# An antibody Fv against the strands and C-terminal loop of ribosomal protein bS6

A methionine in the C-terminal loop of bS6, a protein of the bacterial small ribosomal subunit, is the landmark of this site: both chains of the starting antibody Fv close around it. Nearby, the target's strands offer aromatic and aliphatic side chains interspersed with charges.

Target: MALFEHVLLLKQDLSSTDLSSELKNHEDTLKELHGNVVYKESWGLRNLAYPIKENKKAFYEFMNIEMPQENISQLNSKLNLNENVIRYLSIKVKSFGETPTLMNREKE

Starting Fv: VH: QVQLVQSGAEVKKPGASVKVSCKASGYTDGMYFYNWVRQAPGQGLEWIGVILPGIGEKWLDQKFKDRVTITVDKSTSTAYMELSSLRSEDTAVYYCARNRMFQRYFTYWGQGTLVTVSS VL: EIVLTQSPATLSLSPGERATLSCRASESLSKDQNINHNWFQQKPGQPPKLLIHAASKLASGVPSRFSGSGSGTDFTLTISSLEPEDFAVYFCQQLTGQITTFGGGTKVEIK

Predicted complex (target, then binder):
Amino acid sequence: MALFEHVLLLKQDLSSTDLSSELKNHEDTLKELHGNVVYKESWGLRNLAYPIKENKKAFYEFMNIEMPQENISQLNSKLNLNENVIRYLSIKVKSFGETPTLMNREKE
Amino acid sequence: QVQLVQSGAEVKKPGASVKVSCKASGYTDGMYFYNWVRQAPGQGLEWIGVILPGIGEKWLDQKFKDRVTITVDKSTSTAYMELSSLRSEDTAVYYCARNRMFQRYFTYWGQGTLVTVSS
Amino acid sequence: EIVLTQSPATLSLSPGERATLSCRASESLSKDQNINHNWFQQKPGQPPKLLIHAASKLASGVPSRFSGSGSGTDFTLTISSLEPEDFAVYFCQQLTGQITTFGGGTKVEIK
């Protein structure tokens, strides 16, 4: 089992319902790949430095995940086929950091 | 062990631009912020801005927003800060500093880059 | 923007004396048992060095004569017995979210 800091960038025009469904589907995919979401955090709708697949903004969704390192390529293949995911990032770590992150949107 | 190695000192004329580099060496894991901070001679520390590599989001102090560009070349693990329209009051030591996305303190600082702006 | 105010600006003491440095924040830095306040030491010609994070947690390799305390808006760095190498400028810092601010510094002069 390896630990990853994981971020999804999703299309700016997703409804809150579609966004929730996409995140649920992603978690189910992780379970199928013998992974687990340890922590999740929404960073909200944010501007992009450049347009990505015609999007000027994206929903940013952060997760701390555990999964077998050998399954990361299969996860990436599924993400590459998902039209609602415009970018993703998975960075292997030795240990998870403190939560909430500095990117978390504070209430109020 | 992470080391942040910055480019060498520069002497510039007013109106010019300077681009300072900061190369991270050693093991690098996780998501982290690259910060830029300057210190004029005999003065305190002044934060310039920060970038989160990978996703590219950045935040700049309003004082510098129109004159500073911060970038990262991920292939070389090198951050850059470019300051344009230099003035004599921009004479300072420029530092890069790094914190993990979760850490509320800077652990690693570059050695500093002296930029002297003289007419 | 969170403003940090350090006092005194200069502290002149002899080796062996106790140094007490203060930092006041314009708003509370305590959040869910996290205290977003740090102390740095800077010697001439060197980058800043982390001494204390989370108000009171000693950074690796920092001598035990250094200690930090405080919560909310009022923070203190204490050097229990000054050594000659403790001549330096000390800065406080806060890092809440993506933006950081620094105090103006306290110069410790050893006589």

Every structure here is modelled, and every effect comes from comparing predicted interfaces rather than from measurement. Each step makes one or more replacements in the template, the best design so far. Numbering runs sequentially along each chain and follows no antibody convention.

## CDR-H3 along the C-terminal loop

The heavy-chain M101V variant's affinity is estimated to be higher than that of the starting Fv, and it becomes the template. Valine gives up methionine's packing against target F62 and M103 but retains W43, T101 and the backbone hydrogen bond with L102. Heavy-chain M31 now reaches target F62, and heavy-chain F102 reaches target T99, so the shorter side chain may let its neighbours settle closer.

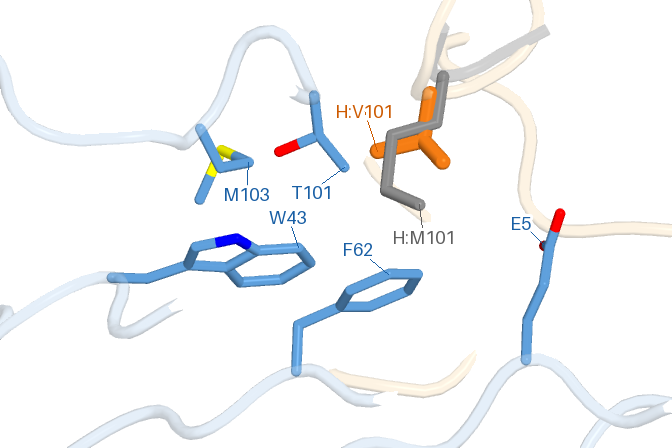
Heavy-chain M101V beside target W43, F62, T101 and M103, with the old side chain gray, the new one orange and target residues blue. In every panel, a dashed line is a polar contact in that particular model; the discussion ignores those that don't recur across predictions.

In our computational screen, heavy-chain R104Y is predicted to weaken binding. Tyrosine still lies against target L102 but trades arginine's hydrogen bond to the P100 backbone for one to target R105. Heavy-chain Y27 and M31 also lose packing, which suggests a cost extending into CDR-H1.

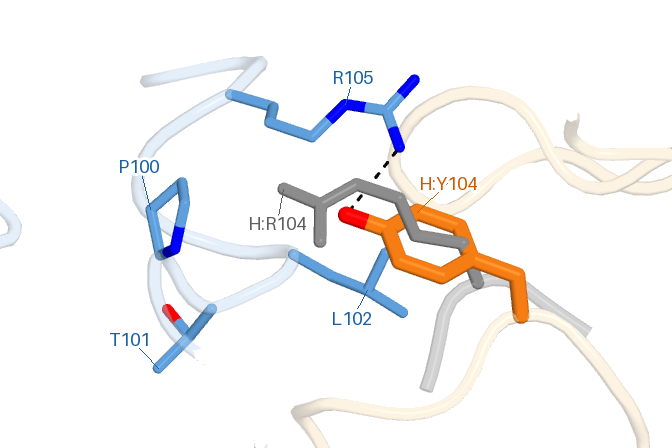
Heavy-chain R104Y with target P100, T101, L102 and R105.

## CDR-H1 between the strands and the loop

Predicted binding after heavy-chain D29E + light-chain D32P is on par with the template's, and the template stands. Glutamate preserves the contact with target V93 and the hydrogen bond to the K94 backbone, so either acid seems to fit. Light-chain position 32, in CDR-L1, makes no lasting contact before or after.

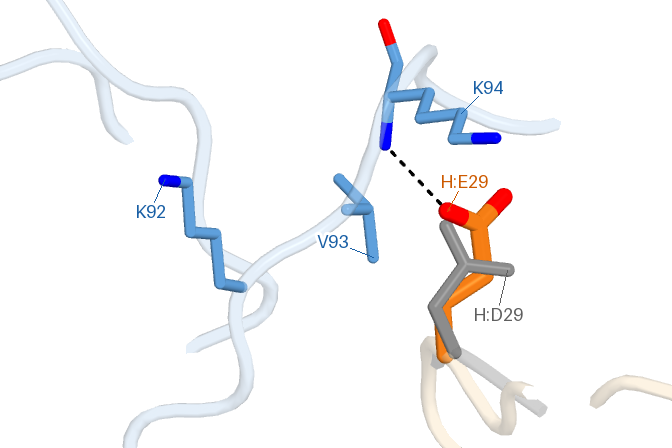
Heavy-chain D29E near target K92, V93 and K94.

The affinity of the heavy-chain F33H variant is estimated to be lower than the template's. Phenylalanine covers target L102 and M103, whereas histidine holds only M103. A smaller, more polar ring probably matches this hydrophobic pair less well.

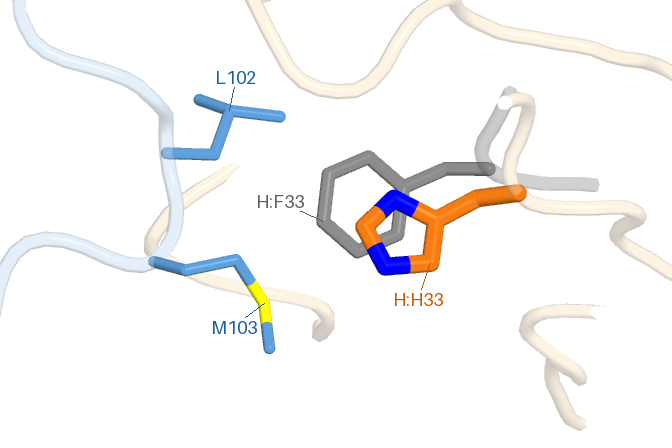
Heavy-chain F33H with target L102 and M103.

Heavy-chain F33L is predicted to weaken binding. Leucine loses target M103 and only grazes L102. Hydrophobicity alone therefore seems insufficient without the breadth of the phenyl ring.

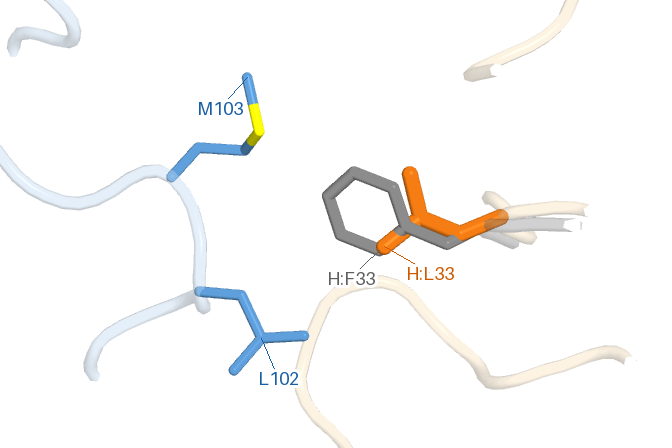
Heavy-chain F33L with target L102 and M103.

Modelled binding after heavy-chain M31F + light-chain G97P is worse than the template's. Phenylalanine keeps methionine's contacts with target E5, V7, F62, L89 and I91, while the CDR-L3 proline meets target E108. Elsewhere, heavy-chain R104 loses its hydrogen bond to target P100, and light-chain Q98 leaves target M103. These losses may matter, but neither replacement can be singled out.

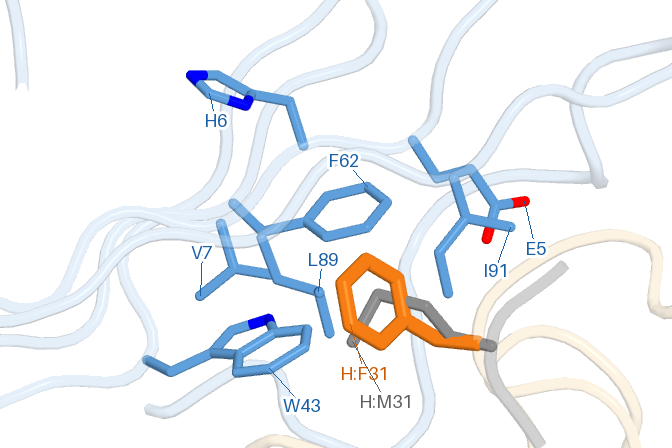
Heavy-chain M31F among target E5, V7, F62, L89 and I91.

For heavy-chain F33E, estimated affinity is far below the template's. Packing against target L102 and M103 disappears at this position, the Fv shifts, and heavy-chain V101 loses its backbone hydrogen bond with target L102. A carboxylate is costly to bury against nonpolar side chains, which plausibly explains the disruption.

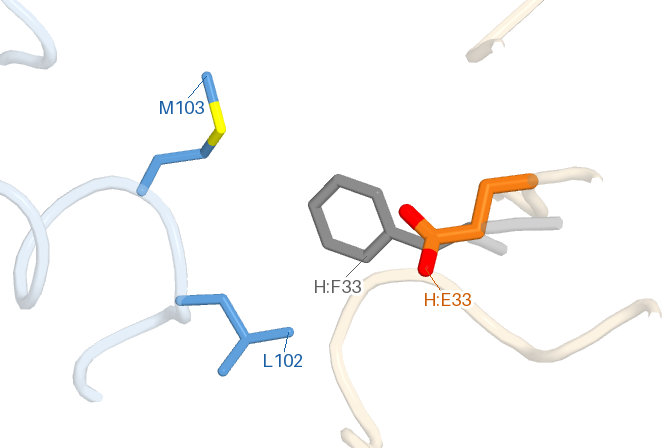
Heavy-chain F33E with target L102 and M103.

## CDR-H2 and CDR-H1 on the strand face

In the screen, heavy-chain G54E + light-chain D32P is predicted to strengthen binding greatly, and both replacements enter the template. Where the CDR-H2 glycine merely skims target R87 and L89, glutamate rests against I91, presumably through its methylene groups. The proline just brushes target E108. Its earlier appearance in a neutral pair hints that heavy-chain position 54 matters more, but no step tests either replacement alone.

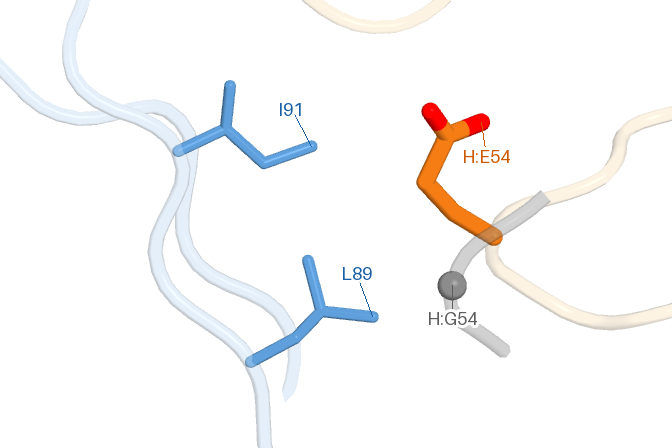
Heavy-chain G54E near target L89 and I91.

Binding after heavy-chain E54L + light-chain G97E is expected to be far worse than the template's. Leucine contacts target W43 instead of I91, and the CDR-L3 glutamate hydrogen-bonds to the backbone of target E106. Light-chain Q98 loses target M103, as it does in the earlier step involving light-chain G97, so either replacement could be responsible.

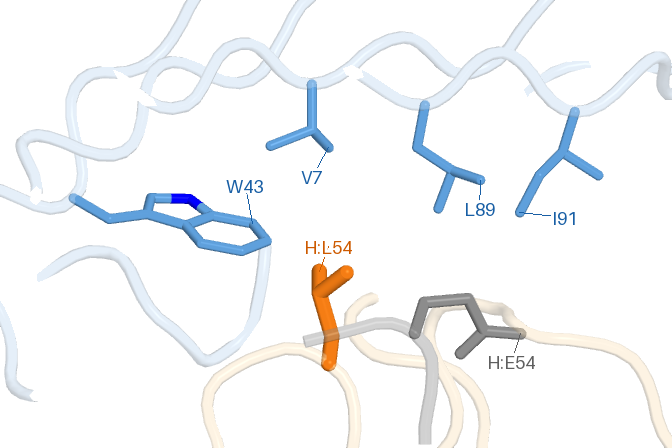
Heavy-chain E54L with target V7, W43, L89 and I91.

The heavy-chain I55L + R104Y variant's affinity is estimated to be much lower than the template's. Leucine adds target W43 to isoleucine's contact with Y60, but tyrosine forfeits arginine's hydrogen bonds to the backbones of target P100 and T101. The decline agrees with that for R104Y alone and leaves the share of I55L unresolved.

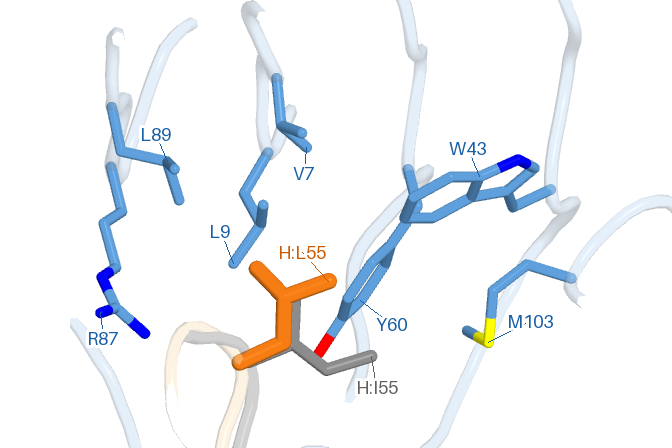
Heavy-chain I55L with target residues including W43, Y60 and M103.

Heavy-chain M31V is predicted to weaken binding. The backbone hydrogen bond to target E5 survives, but methionine's packing against V7, W43, F62 and I91 is gone. Valine appears too short to span this hydrophobic patch from CDR-H1.

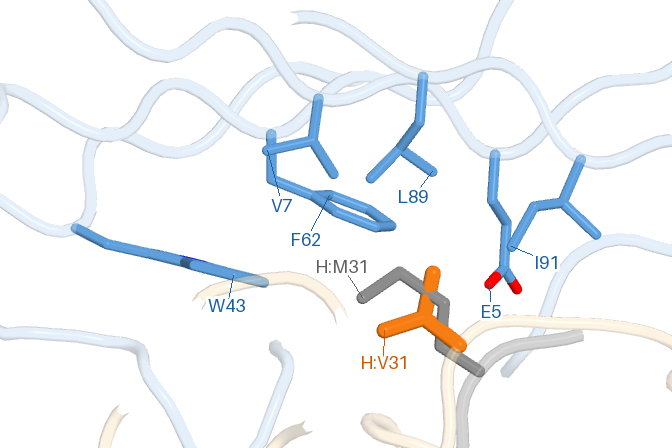
Heavy-chain M31V with target E5, V7, W43, F62 and I91.

## CDR-H3 at the polar edge of the strands

Computed binding after heavy-chain R100K is worse than the template's. Arginine forms a salt bridge with target E5 and a hydrogen bond to the S95 backbone; lysine makes neither and only skirts target L102. Since the charge is conserved, the reach and forked shape of the guanidinium group probably matter.

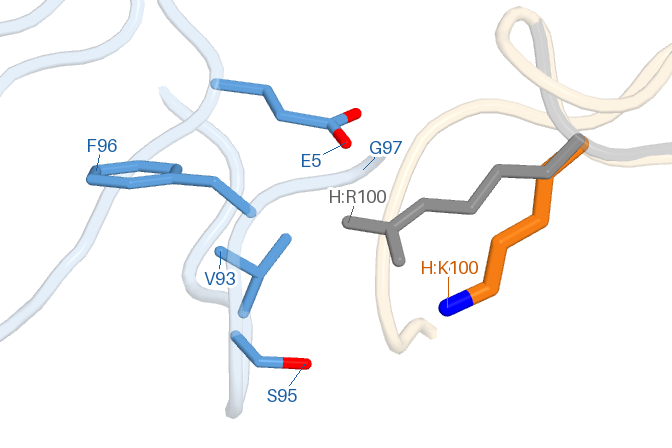
Heavy-chain R100K with target E5, V93 and S95.

With heavy-chain F102Q, affinity is estimated to be higher than the template's, and the replacement is carried forward. Glutamine retains the ring's packing against target F62, G97 and T101 while adding hydrogen bonds to N64 and the E98 backbone. Target E98 also gains a salt bridge with heavy-chain R104 and a hydrogen bond with light-chain N34. This polar network apparently outweighs phenylalanine's broader packing.

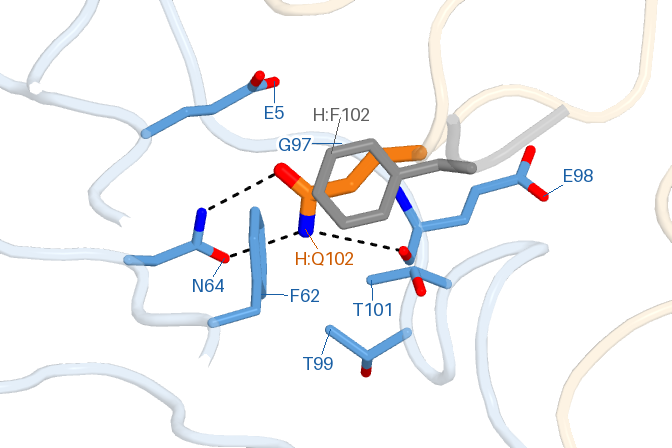
Heavy-chain F102Q among target F62, N64, G97, E98 and T101.

## From the strand face to the loop's rim

The screen predicts that heavy-chain E54A leaves binding essentially unchanged, and the template keeps glutamate. Alanine loses target I91 and scarcely reaches L89, so neither the charge nor that packing seems essential. Simply having a residue less flexible than glycine may help CDR-H2, although the contacts cannot establish this.

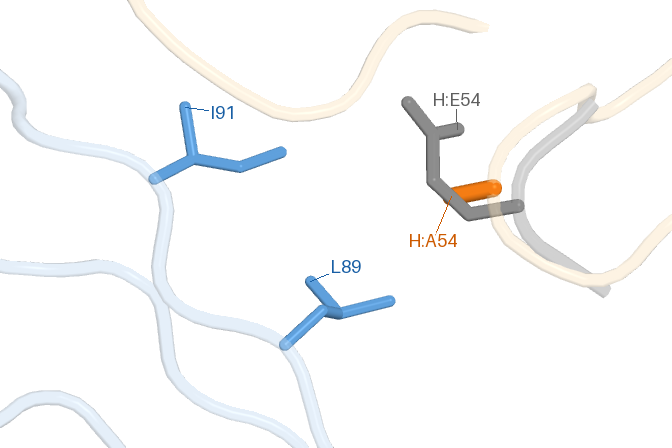
Heavy-chain E54A near target L89 and I91.

Predicted binding after heavy-chain Q102L is far worse than the template's. Leucine packs widely and keeps the backbone-to-backbone hydrogen bond with target E98, but the amide's bonds to N64 and E98 vanish, as does the salt bridge from heavy-chain R104. As with phenylalanine, nonpolar contact seems a poor substitute for hydrogen bonding at this CDR-H3 position.

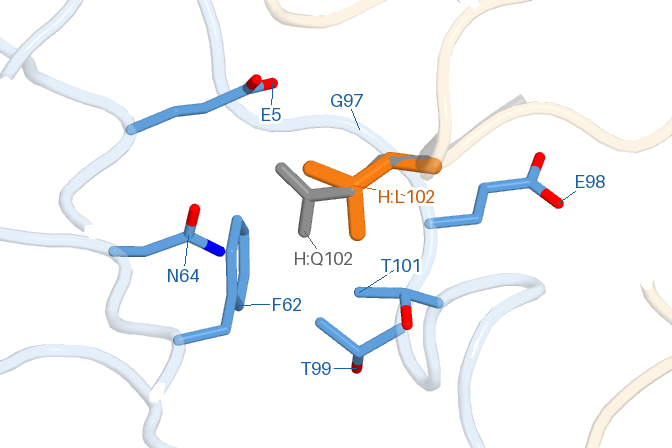
Heavy-chain Q102L among target F62, N64, G97, E98 and T101.

The light-chain Q33S variant's estimated affinity is close to that of the template, which is retained. In CDR-L1, glutamine hydrogen-bonds to target T99 and leans on P100, whereas serine bonds to E108. One peripheral interaction may compensate for the other.

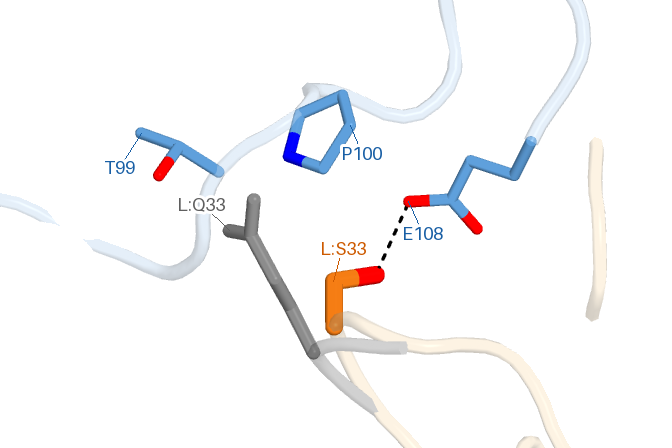
Light-chain Q33S with target T99, P100 and E108.

Heavy-chain D29M + light-chain Q33N is predicted to weaken binding. Methionine loses aspartate's hold on target V93 and K94, and asparagine makes only glancing contact with target T99 and P100. Heavy-chain M31 also loses its backbone hydrogen bond to target E5. A loosened CDR-H1 is a plausible cause, though the light-chain replacement may contribute.

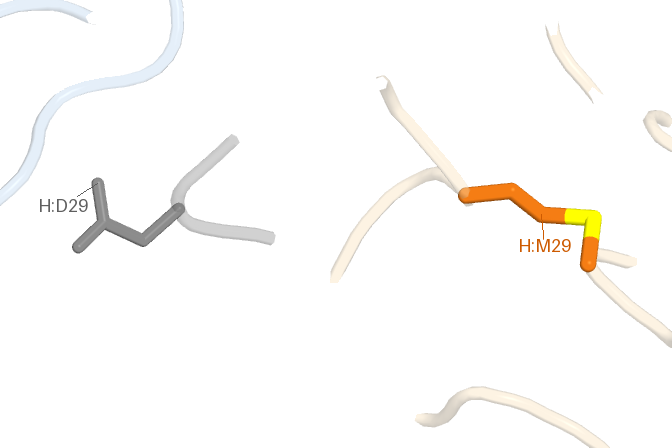
Heavy-chain D29M, with the old binder superimposed on the new pose and no target residue near enough to draw.

## The assembled interface

The best design carries heavy-chain G54E + M101V + F102Q and light-chain D32P. It is predicted to bind far better than the starting Fv, and its interface is modelled with confidence.

Final Fv: VH: QVQLVQSGAEVKKPGASVKVSCKASGYTDGMYFYNWVRQAPGQGLEWIGVILPEIGEKWLDQKFKDRVTITVDKSTSTAYMELSSLRSEDTAVYYCARNRVQQRYFTYWGQGTLVTVSS VL: EIVLTQSPATLSLSPGERATLSCRASESLSKPQNINHNWFQQKPGQPPKLLIHAASKLASGVPSRFSGSGSGTDFTLTISSLEPEDFAVYFCQQLTGQITTFGGGTKVEIK

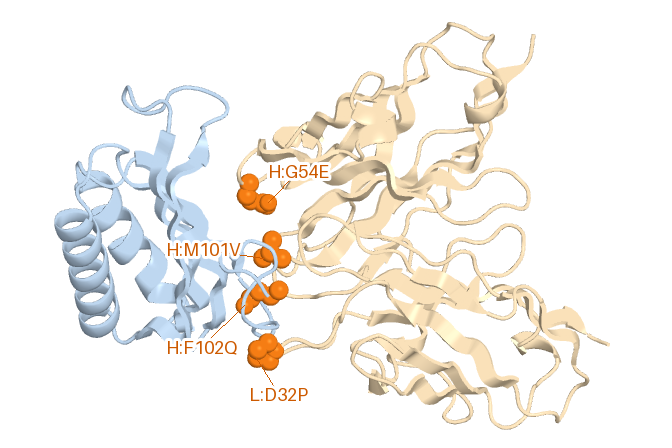
The final complex, with the target pale blue, the binder pale orange and side chains that differ from the start as orange spheres.

The predictions favor hydrophobic side chains of the appropriate size in the heavy chain: phenylalanine at 33 over target L102 and M103, methionine at 31 across the strands, and compact valine at 101. Around them they favor precise polar partners, with heavy-chain R100 facing target E5, heavy-chain Q102 linking target N64 and E98, and heavy-chain R104 holding the target's loop backbone. Heavy-chain position 29 appears to accept either acid and position 54 glutamate or alanine, while light-chain position 33 accepts glutamine or serine.

In the heavy chain, the predictions disfavor smaller or polar residues at 33, especially an acid, along with valine at 31, lysine at 100, nonpolar residues at 102 and tyrosine at 104. Replacing light-chain G97 is also suspect, though it is tested only in pairs. Overall, the modelled target rewards a binder that covers its hydrophobic patches while supplying hydrogen bonds to the exposed backbone of its C-terminal loop.